# A minibinder at the surface of an archaeal TerB family protein

The target, a TerB family tellurite resistance protein from Archaea: MLPDSIDLISDEQKRLYISTLIIICGADGELVREEMAALESAMGQALIHPEGRADLRQTLVNIPKLNPILDRLELTTARLALRDGFIIAACDGDYADEEISILQKIKEKAELSDEVFQQLMEWVQDGWVWHTKGRTIIDVNLLGDDKIHLDSK

The starting minibinder, 67 residues long: MLKRYEVFMLLIKVTGGISFNQIAAFREVVGDQEYISKQDLKNLLDFMGIPDDAQQEYFDAYDEEEQ

The two are predicted to dock like this:
Amino acid sequence: MLPDSIDLISDEQKRLYISTLIIICGADGELVREEMAALESAMGQALIHPEGRADLRQTLVNIPKLNPILDRLELTTARLALRDGFIIAACDGDYADEEISILQKIKEKAELSDEVFQQLMEWVQDGWVWHTKGRTIIDVNLLGDDKIHLDSK
Amino acid sequence: MLKRYEVFMLLIKVTGGISFNQIAAFREVVGDQEYISKQDLKNLLDFMGIPDDAQQEYFDAYDEEEQ
């Protein structure tokens, strides 16, 4: 995993960032294991203290409301939450309408355009292709690799 | 004509979501085109396998957005 500077934002902004990702995970009422793995990875990259991670995991039981969190996000944090929100939303290969609605609200807080919204969706897809190619090079096929059907239809 | 991202967003709106396969189809058919004609949209919908009777909603959204 290449380094990311998410660990450099304040402890308050880290918690708001993770809470935003938790809301995306809960958007369709179902938490899948790939989303949980992405949340744990995000908390690890942010270097969140183990006690803080336990507290954040508890919010999965009682998903917070989006608007109070958006009001407290700094611009940089909102932009990072948007980028990584696309990664989490795309864990199963599809962006559901509920996830898109939440991502649109985060985009507005992040002061970014619909053009950037499209670019991020394409960027996530490129990341999946890049990861899959890496496994193909070493002759490894994992169960989830066929979620991306780059041929049309 | 509509811009690339405008057509992309109407596609999401009408479909009610979007899959990686649909994103890939968009990129394959549209490429780096800055502006997308109604005929380009028809070609995209055909490529995606959307039946003709379902395509009208997309054309209506295109016309609405172009105004």
């Amino acid at each position: 995993m290449l380094p990311d500077s998410i660990d450099l934002i304040s402890d308050e902004q880290k918690r708001l960032y993770i809470s935003t990702l938790i809301i995306i995970c809960g958007a369709d009422g179902e938490l899948v294991r790939e989303e949980m793995a992405a949340l744990e990875s995000a908390m690890g990259q942010a270097l969140i203290h183990p006690e803080g991670r336990a507290d954040l995991r508890q919010t999965l039981v009682n998903i917070p409301k989006l608007n109070p969190i958006l009001d407290r996000l700094e611009l940089t944090t909102a932009r990072l939450a948007l980028r990584d929100g696309f990664i989490i939303a795309a864990c199963d290969g599809d962006y559901a309408d509920e996830e898109i609605s939440i991502l649109q609200k985060i985009k507005e807080k992040a002061e970014l355009s619909d053009e950037v919204f499209q670019q991020l969706m394409e960027w996530v897809q490129d990341g999946w292709v890049w990861h899959t190619k890496g496994r193909t090079i070493i002759d490894v096929n994992l169960l989830g690799d066929d979620k991306i059907h780059l041929d049309s239809k | 004509m509509l811009k690339r991202y405008e057509v992309f967003m109407l596609l999401i709106k009408v479909t009610g979501g979007i899959s990686f396969n649909q994103i890939a189809a968009f990129r394959e058919v549209v490429g780096d085109q800055e502006y997308i004609s109604k005929q380009d949209l028809k070609n995209l919908l055909d490529f995606m396998g959307i039946p003709d009777d379902a395509q009208q909603e997309y054309f209506d959204a295109y016309d609405e957005e172009e105004q």

The site combined target helices with a loop carrying G93 and Y95. Binder helix 1 lay against target I100 and the stretch from D114 to E122. A binder loop ran alongside target Y95, and helix 2 reached target A90, G93, Q125 and W128. Throughout, residues numbered 90 or higher belong to the target, and the rest to the binder.

Nothing was tested at the bench, so every structure and every effect on binding was a computed prediction. Each candidate carried one or more swaps and was compared with the baseline, the best design up to that point.

## Helix 1 and the start of helix 2

The first candidate was Y5N, replacing a helix 1 tyrosine that rested against target D114 and E115. The swap was predicted to be harmful and was dropped. Asparagine touched only E115, and binder R27 lost its salt bridge to target E122. The smaller side chain probably gave up surface without gaining anything in this pose.

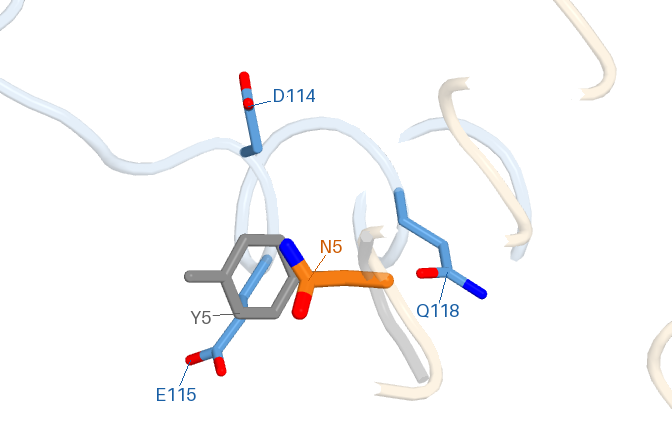
Y5N beside target D114, E115 and Q118, with the old side chain gray, the new one orange and target residues blue. Only one of the repeated predictions is pictured each time, with dashes for its possible hydrogen bonds; a bond that most other predictions lack is treated as absent in the text.

F20I changed a helix 2 residue that touched target A90, G93, Y95, V124, Q125, W128 and I148. The predicted effect was positive, and this became the baseline. Isoleucine kept A90, G93, Q125 and W128, along with the backbone hydrogen bond to G93. Nearby, binder N21 gained a hydrogen bond to the K147 backbone, I23 reached E122, and A24 reached Q125. A more compact side chain may have let the whole helix settle better.

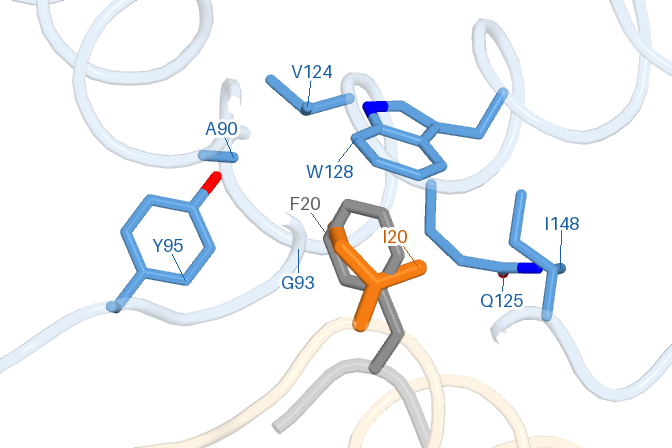
F20I among target A90, G93, Y95, Q125 and W128.

G16K/I18Y/I20F/E64K combined the return of phenylalanine at the A90 and W128 patch with three other swaps. G16 had grazed target D97, I18 had lain against Y95 and M121, and E64 had no lasting target contact. The set was predicted to be very harmful. K16 leaned on D97, but Y18 lost the side-chain packing and kept only the backbone bond to Y95. Binder N21 also lost its hydrogen bonds to K147 and H149. Positions 18 and 20 were plausible causes, though the blame could not be divided.

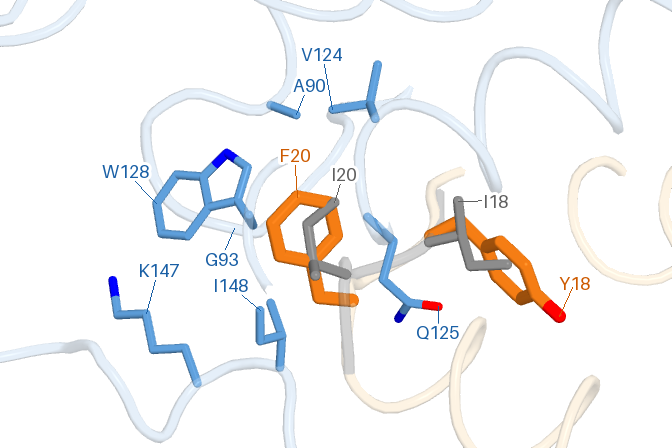
I20F and I18Y, with target residues including A90, G93, V124, Q125 and W128.

Y5N was tried again, now with I20 in place and the tyrosine still against D114 and E115. This time it was predicted to be helpful, and it joined the baseline. Asparagine touched both acidic residues and hydrogen-bonded to the D114 backbone and to Q118, which likely outweighed the renewed loss of the R27 salt bridge to E122. The two attempts differed only at position 20, so a swap's value could depend on a residue in another helix.

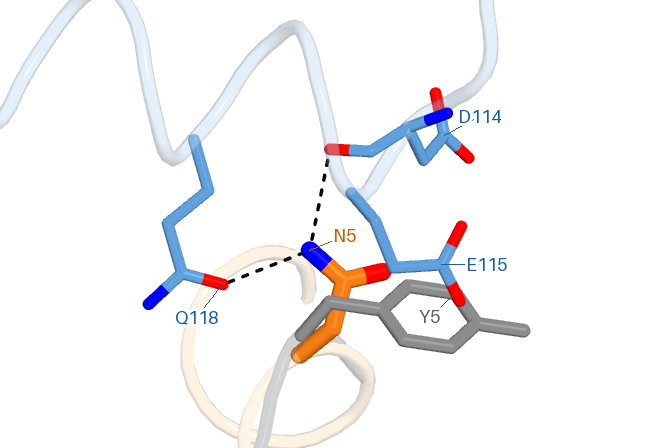
Y5N in the I20 background, beside target D114, E115 and Q118.

## Helix faces and connecting loops

A24V enlarged a helix 2 alanine that sat against target Q125. Its predicted effect was strongly negative. Valine still touched Q125, but binder I23 no longer did. The branched side chain may have crowded a close approach, and valine is also less suited to helices than alanine.

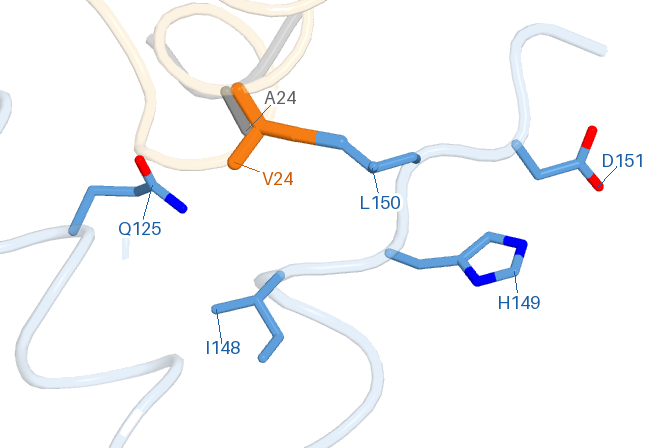
A24V near target Q125, I148, H149, L150 and D151.

On helix 1, F8S removed a ring that covered target Q118 and M121. It was predicted to be harmless but brought no clear gain, so F8 stayed. Serine hydrogen-bonded to Q118, and the neighboring contacts shifted: binder R4 and N5 packed against Q118, M9 traded D114 for I100, and N5 lost its bond to the D114 backbone. The gains and losses apparently balanced.

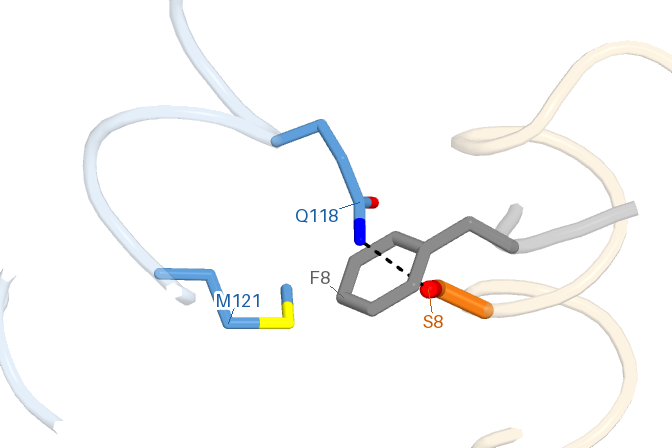
F8S beside target Q118 and M121.

G49E put a charge in a binder loop, at a glycine with no stable partner on the target. The predicted effect was neutral, and the baseline stood. Glutamate found no partner either, consistent with a position outside the interface.

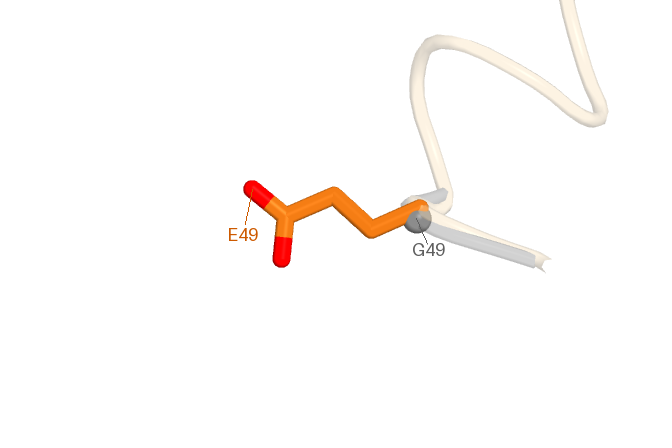
G49E, with no target residue near enough to be drawn.

In G16K/N21K/N43D/D63E, two swaps lay at the rim, where G16 grazed target D97 and N21 brushed K147 and I148. N43 and D63 had no lasting target contacts. The combination was predicted to be helpful, and all four swaps were carried forward. K16 packed against D97, K21 brushed H149 and L150, and D43 and E63 remained off the interface. Lysines plausibly suited this acidic target, but no single swap could be credited.

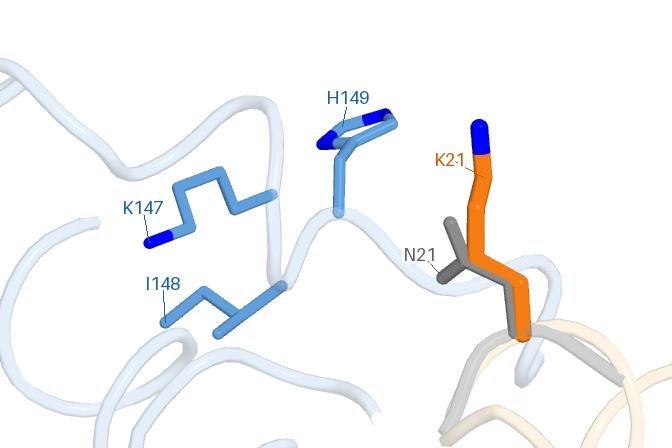
N21K near target K147, I148 and H149.

N5A removed the amide that hydrogen-bonded to target Q118 and the D114 backbone. A large negative effect was predicted. Alanine touched only E115, and binder I20 lost contact with W128, although R27 regained its salt bridge to E122. This suggested that the asparagine's hydrogen bonds mattered more than that bridge.

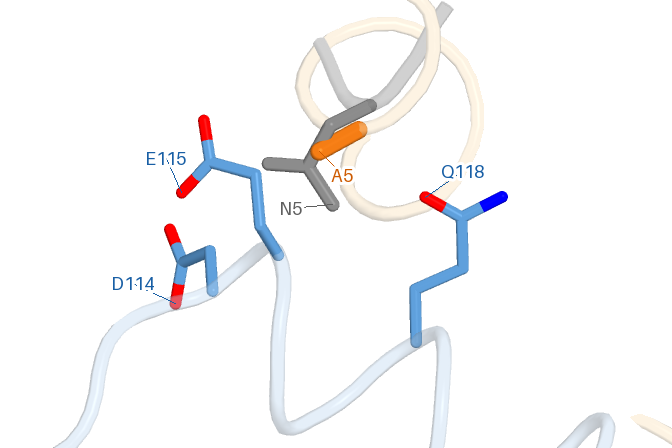
N5A beside target D114, E115 and Q118.

## Around target Y95 and F117

I18N changed the loop isoleucine that lay on target Y95 and M121 and paired its backbone with that of Y95. The swap was predicted to be very harmful. The binder could no longer be placed reliably, so there were no new contacts to interpret. Asparagine is close to isoleucine in size, which pointed to its polarity as a poor match for this hydrophobic patch.

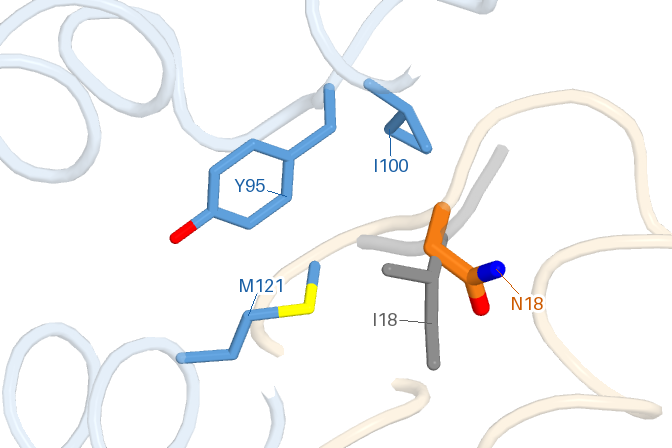
I18N with target Y95, I100 and M121.

K21E reversed the charge of a residue that only skimmed target H149 and L150. This candidate was predicted to be harmless, and K21 was retained. Glutamate packed against target K147. Tolerance of either charge suggested that the binder did not depend on a positive residue here.

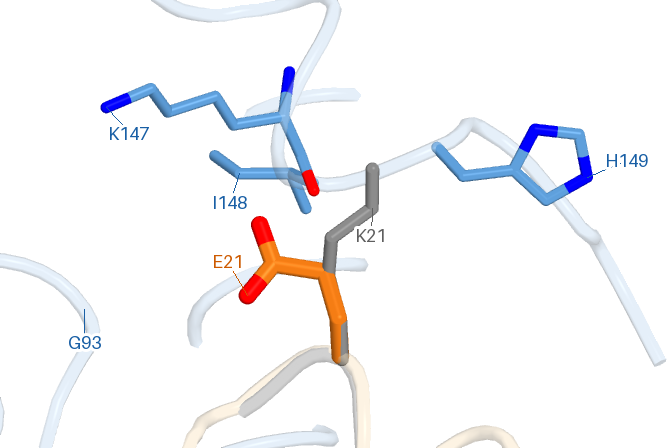
K21E near target G93, K147, I148 and H149.

M9G stripped away a helix 1 side chain that reached target D114 and F117. The predicted effect was negative. Glycine made no lasting target contact, though the R27 salt bridge to E122 returned. Lost packing was the likely cost, and glycine's flexibility may also have weakened the helix.

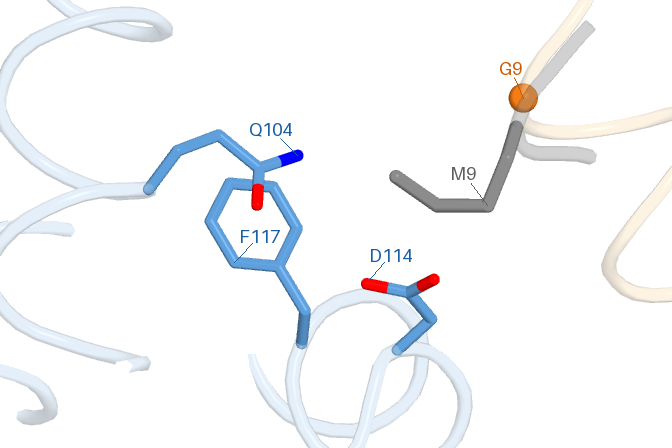
M9G with target Q104, D114 and F117.

I20T introduced a hydroxyl where isoleucine met target A90, G93, Q125 and W128. It was predicted to be harmful. Position 20 gained hydrogen bonds to G93 and Q125 but lost A90 and W128, while binder I23 released E122 and A24 released Q125. The extra polar contacts apparently could not replace nonpolar packing.

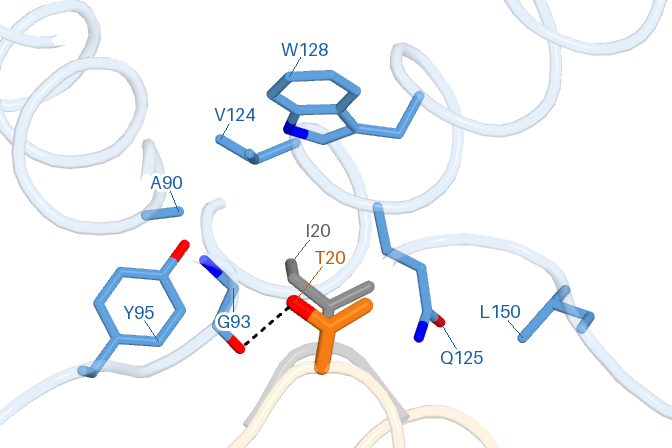
I20T among target A90, G93, Y95, Q125 and W128.

I18F/I20R/R27Y/E28M altered both isoleucines beside the target loop, as well as R27, which engaged target E122, Q125 and D126. E28 had no regular target partner. The predicted effect was strongly negative, and no dependable arrangement of the complex emerged. Extra bulk at 18, a charge at 20 and removal of the salt bridge to D126 were all possible causes that this candidate could not separate.

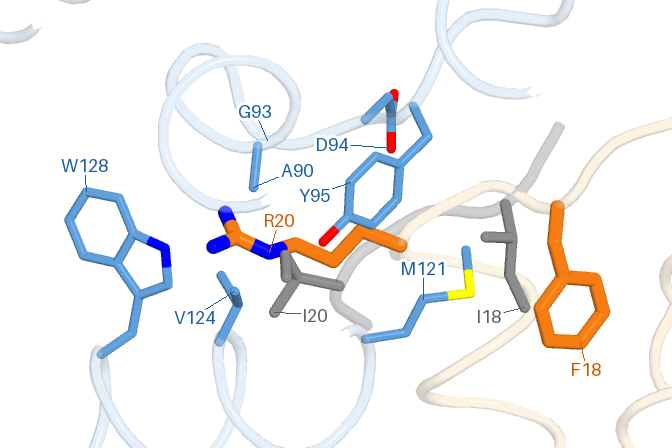
I20R and I18F, with target residues including A90, G93, Y95, M121 and W128.

M9Y put an aromatic ring in place of the methionine against target D114 and F117. The swap was predicted to be very harmful. Tyrosine kept both contacts and added a hydrogen bond to the D114 backbone, while binder K16 lost D97. The local contacts did not explain so large a penalty, though a rigid ring may have shifted the binder where flexible methionine could adapt.

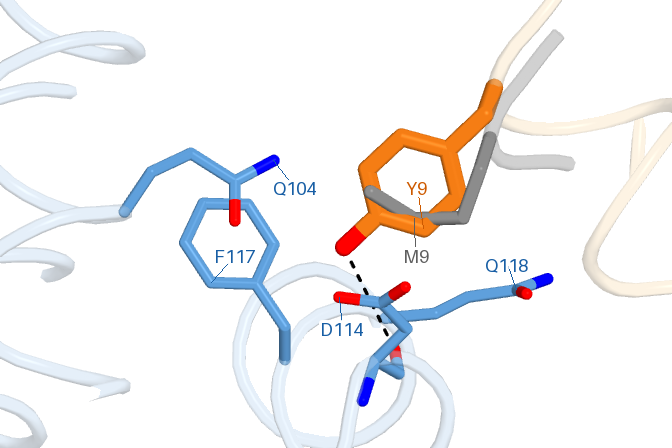
M9Y beside target Q104, D114, F117 and Q118.

## The Q118 edge and the periphery

N5E placed an acid where asparagine touched target D114 and E115 and bonded to D114 and Q118. Its predicted effect was negative. Glutamate kept the packing but lost both hydrogen bonds, and its charge sat close to that of E115. A carboxylate cannot donate a hydrogen bond to a backbone carbonyl, and repulsion probably added to the cost.

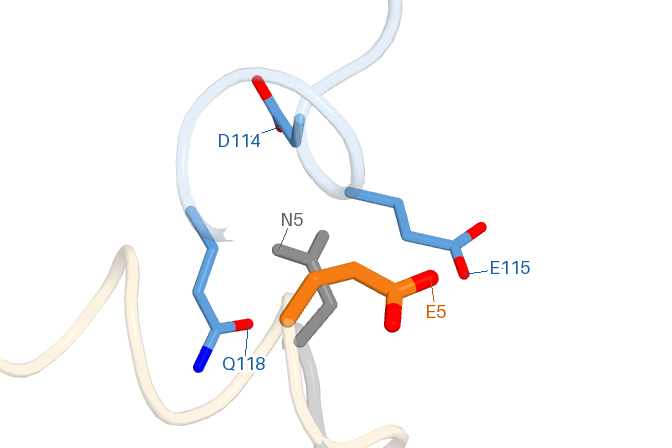
N5E with target D114, E115 and Q118.

N5K gave the same position, between D114, E115 and Q118, the opposite charge. This was predicted to be very harmful. Lysine touched only E115 and formed neither hydrogen bond, although binder I20 and K21 gained contacts with target I148 and K147, respectively. The length and geometry of the amide seemed to matter more than complementary charge.

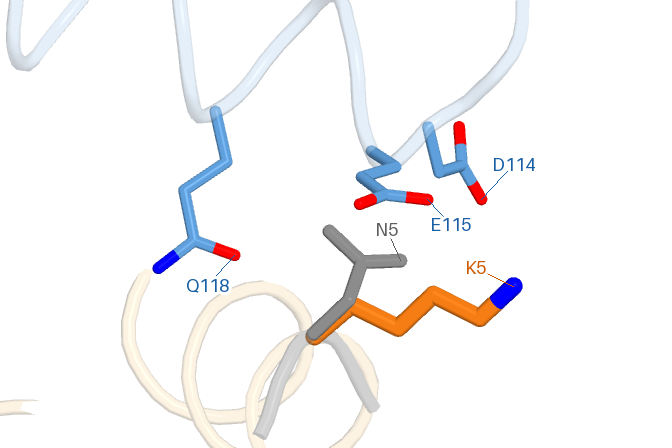
N5K next to target D114, E115 and Q118.

F8E exchanged the ring over target Q118 and M121 for a carboxylate. The predicted effect was strongly negative, and the binder's placement became uncertain. Since serine had been tolerated, loss of the ring alone was an unlikely explanation. A negative charge near hydrophobic M121 and acidic E122 was the more plausible problem.

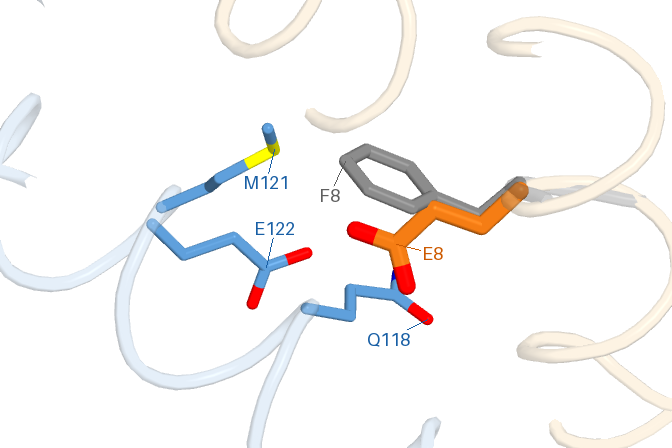
F8E laid onto the earlier design's pose, with target Q118, M121 and E122.

F47V shrank a helix 3 residue that had no persistent contact with the target. It was predicted to be harmless and was not adopted. Valine also stayed off the interface, which probably explained the lack of change.

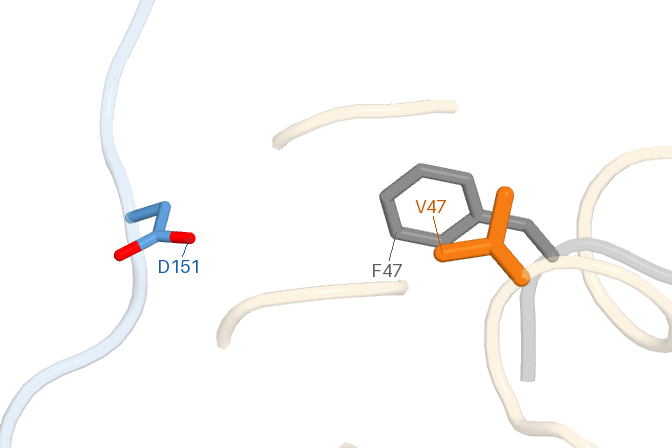
F47V with target D151.

## The whole interface

The best design carried Y5N/G16K/F20I/N21K/N43D/D63E, and the combined predicted effect relative to the start was strongly positive. Its interface was modelled with confidence.

Its sequence: MLKRNEVFMLLIKVTKGISIKQIAAFREVVGDQEYISKQDLKDLLDFMGIPDDAQQEYFDAYEEEEQ

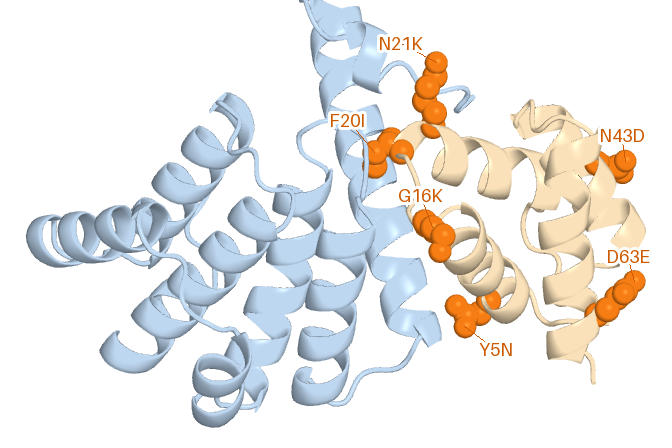
The final complex, with the target pale blue, the binder pale orange and side chains that differ from the start as orange spheres.

The predictions favored compact hydrophobic side chains beside the target loop. Binder I18 covered Y95 and M121, I20 met A90 and W128, and their backbones hydrogen-bonded to Y95 and G93, respectively. Isoleucine was preferred to asparagine at 18, and to both phenylalanine and threonine at 20. Aromatic residues at 18 appeared only in harmful combinations, so their own effect remained unresolved.

On helix 1, the favored residue at 5 was asparagine, bonded to target D114 and Q118, but only once I20 was present. Alanine, glutamate and lysine were all disfavored there. Position 9 did best with flexible methionine against F117, ahead of glycine or tyrosine. Position 8 accepted phenylalanine or serine, while glutamate was one to avoid.

On helix 2, the predictions preferred a small alanine at 24, against target Q125. Binder I12 and I23 supplied further packing around M121, and R27 paired with D126, though none was varied alone. K16 beside D97 belonged to a helpful combination, whereas positions 21, 47 and 49 tolerated the single swaps tried. Overall, the predictions favored a close-fitting nonpolar center bordered by well-placed hydrogen bonds, without added bulk at 9 or 24 or new acids at 5 or 8.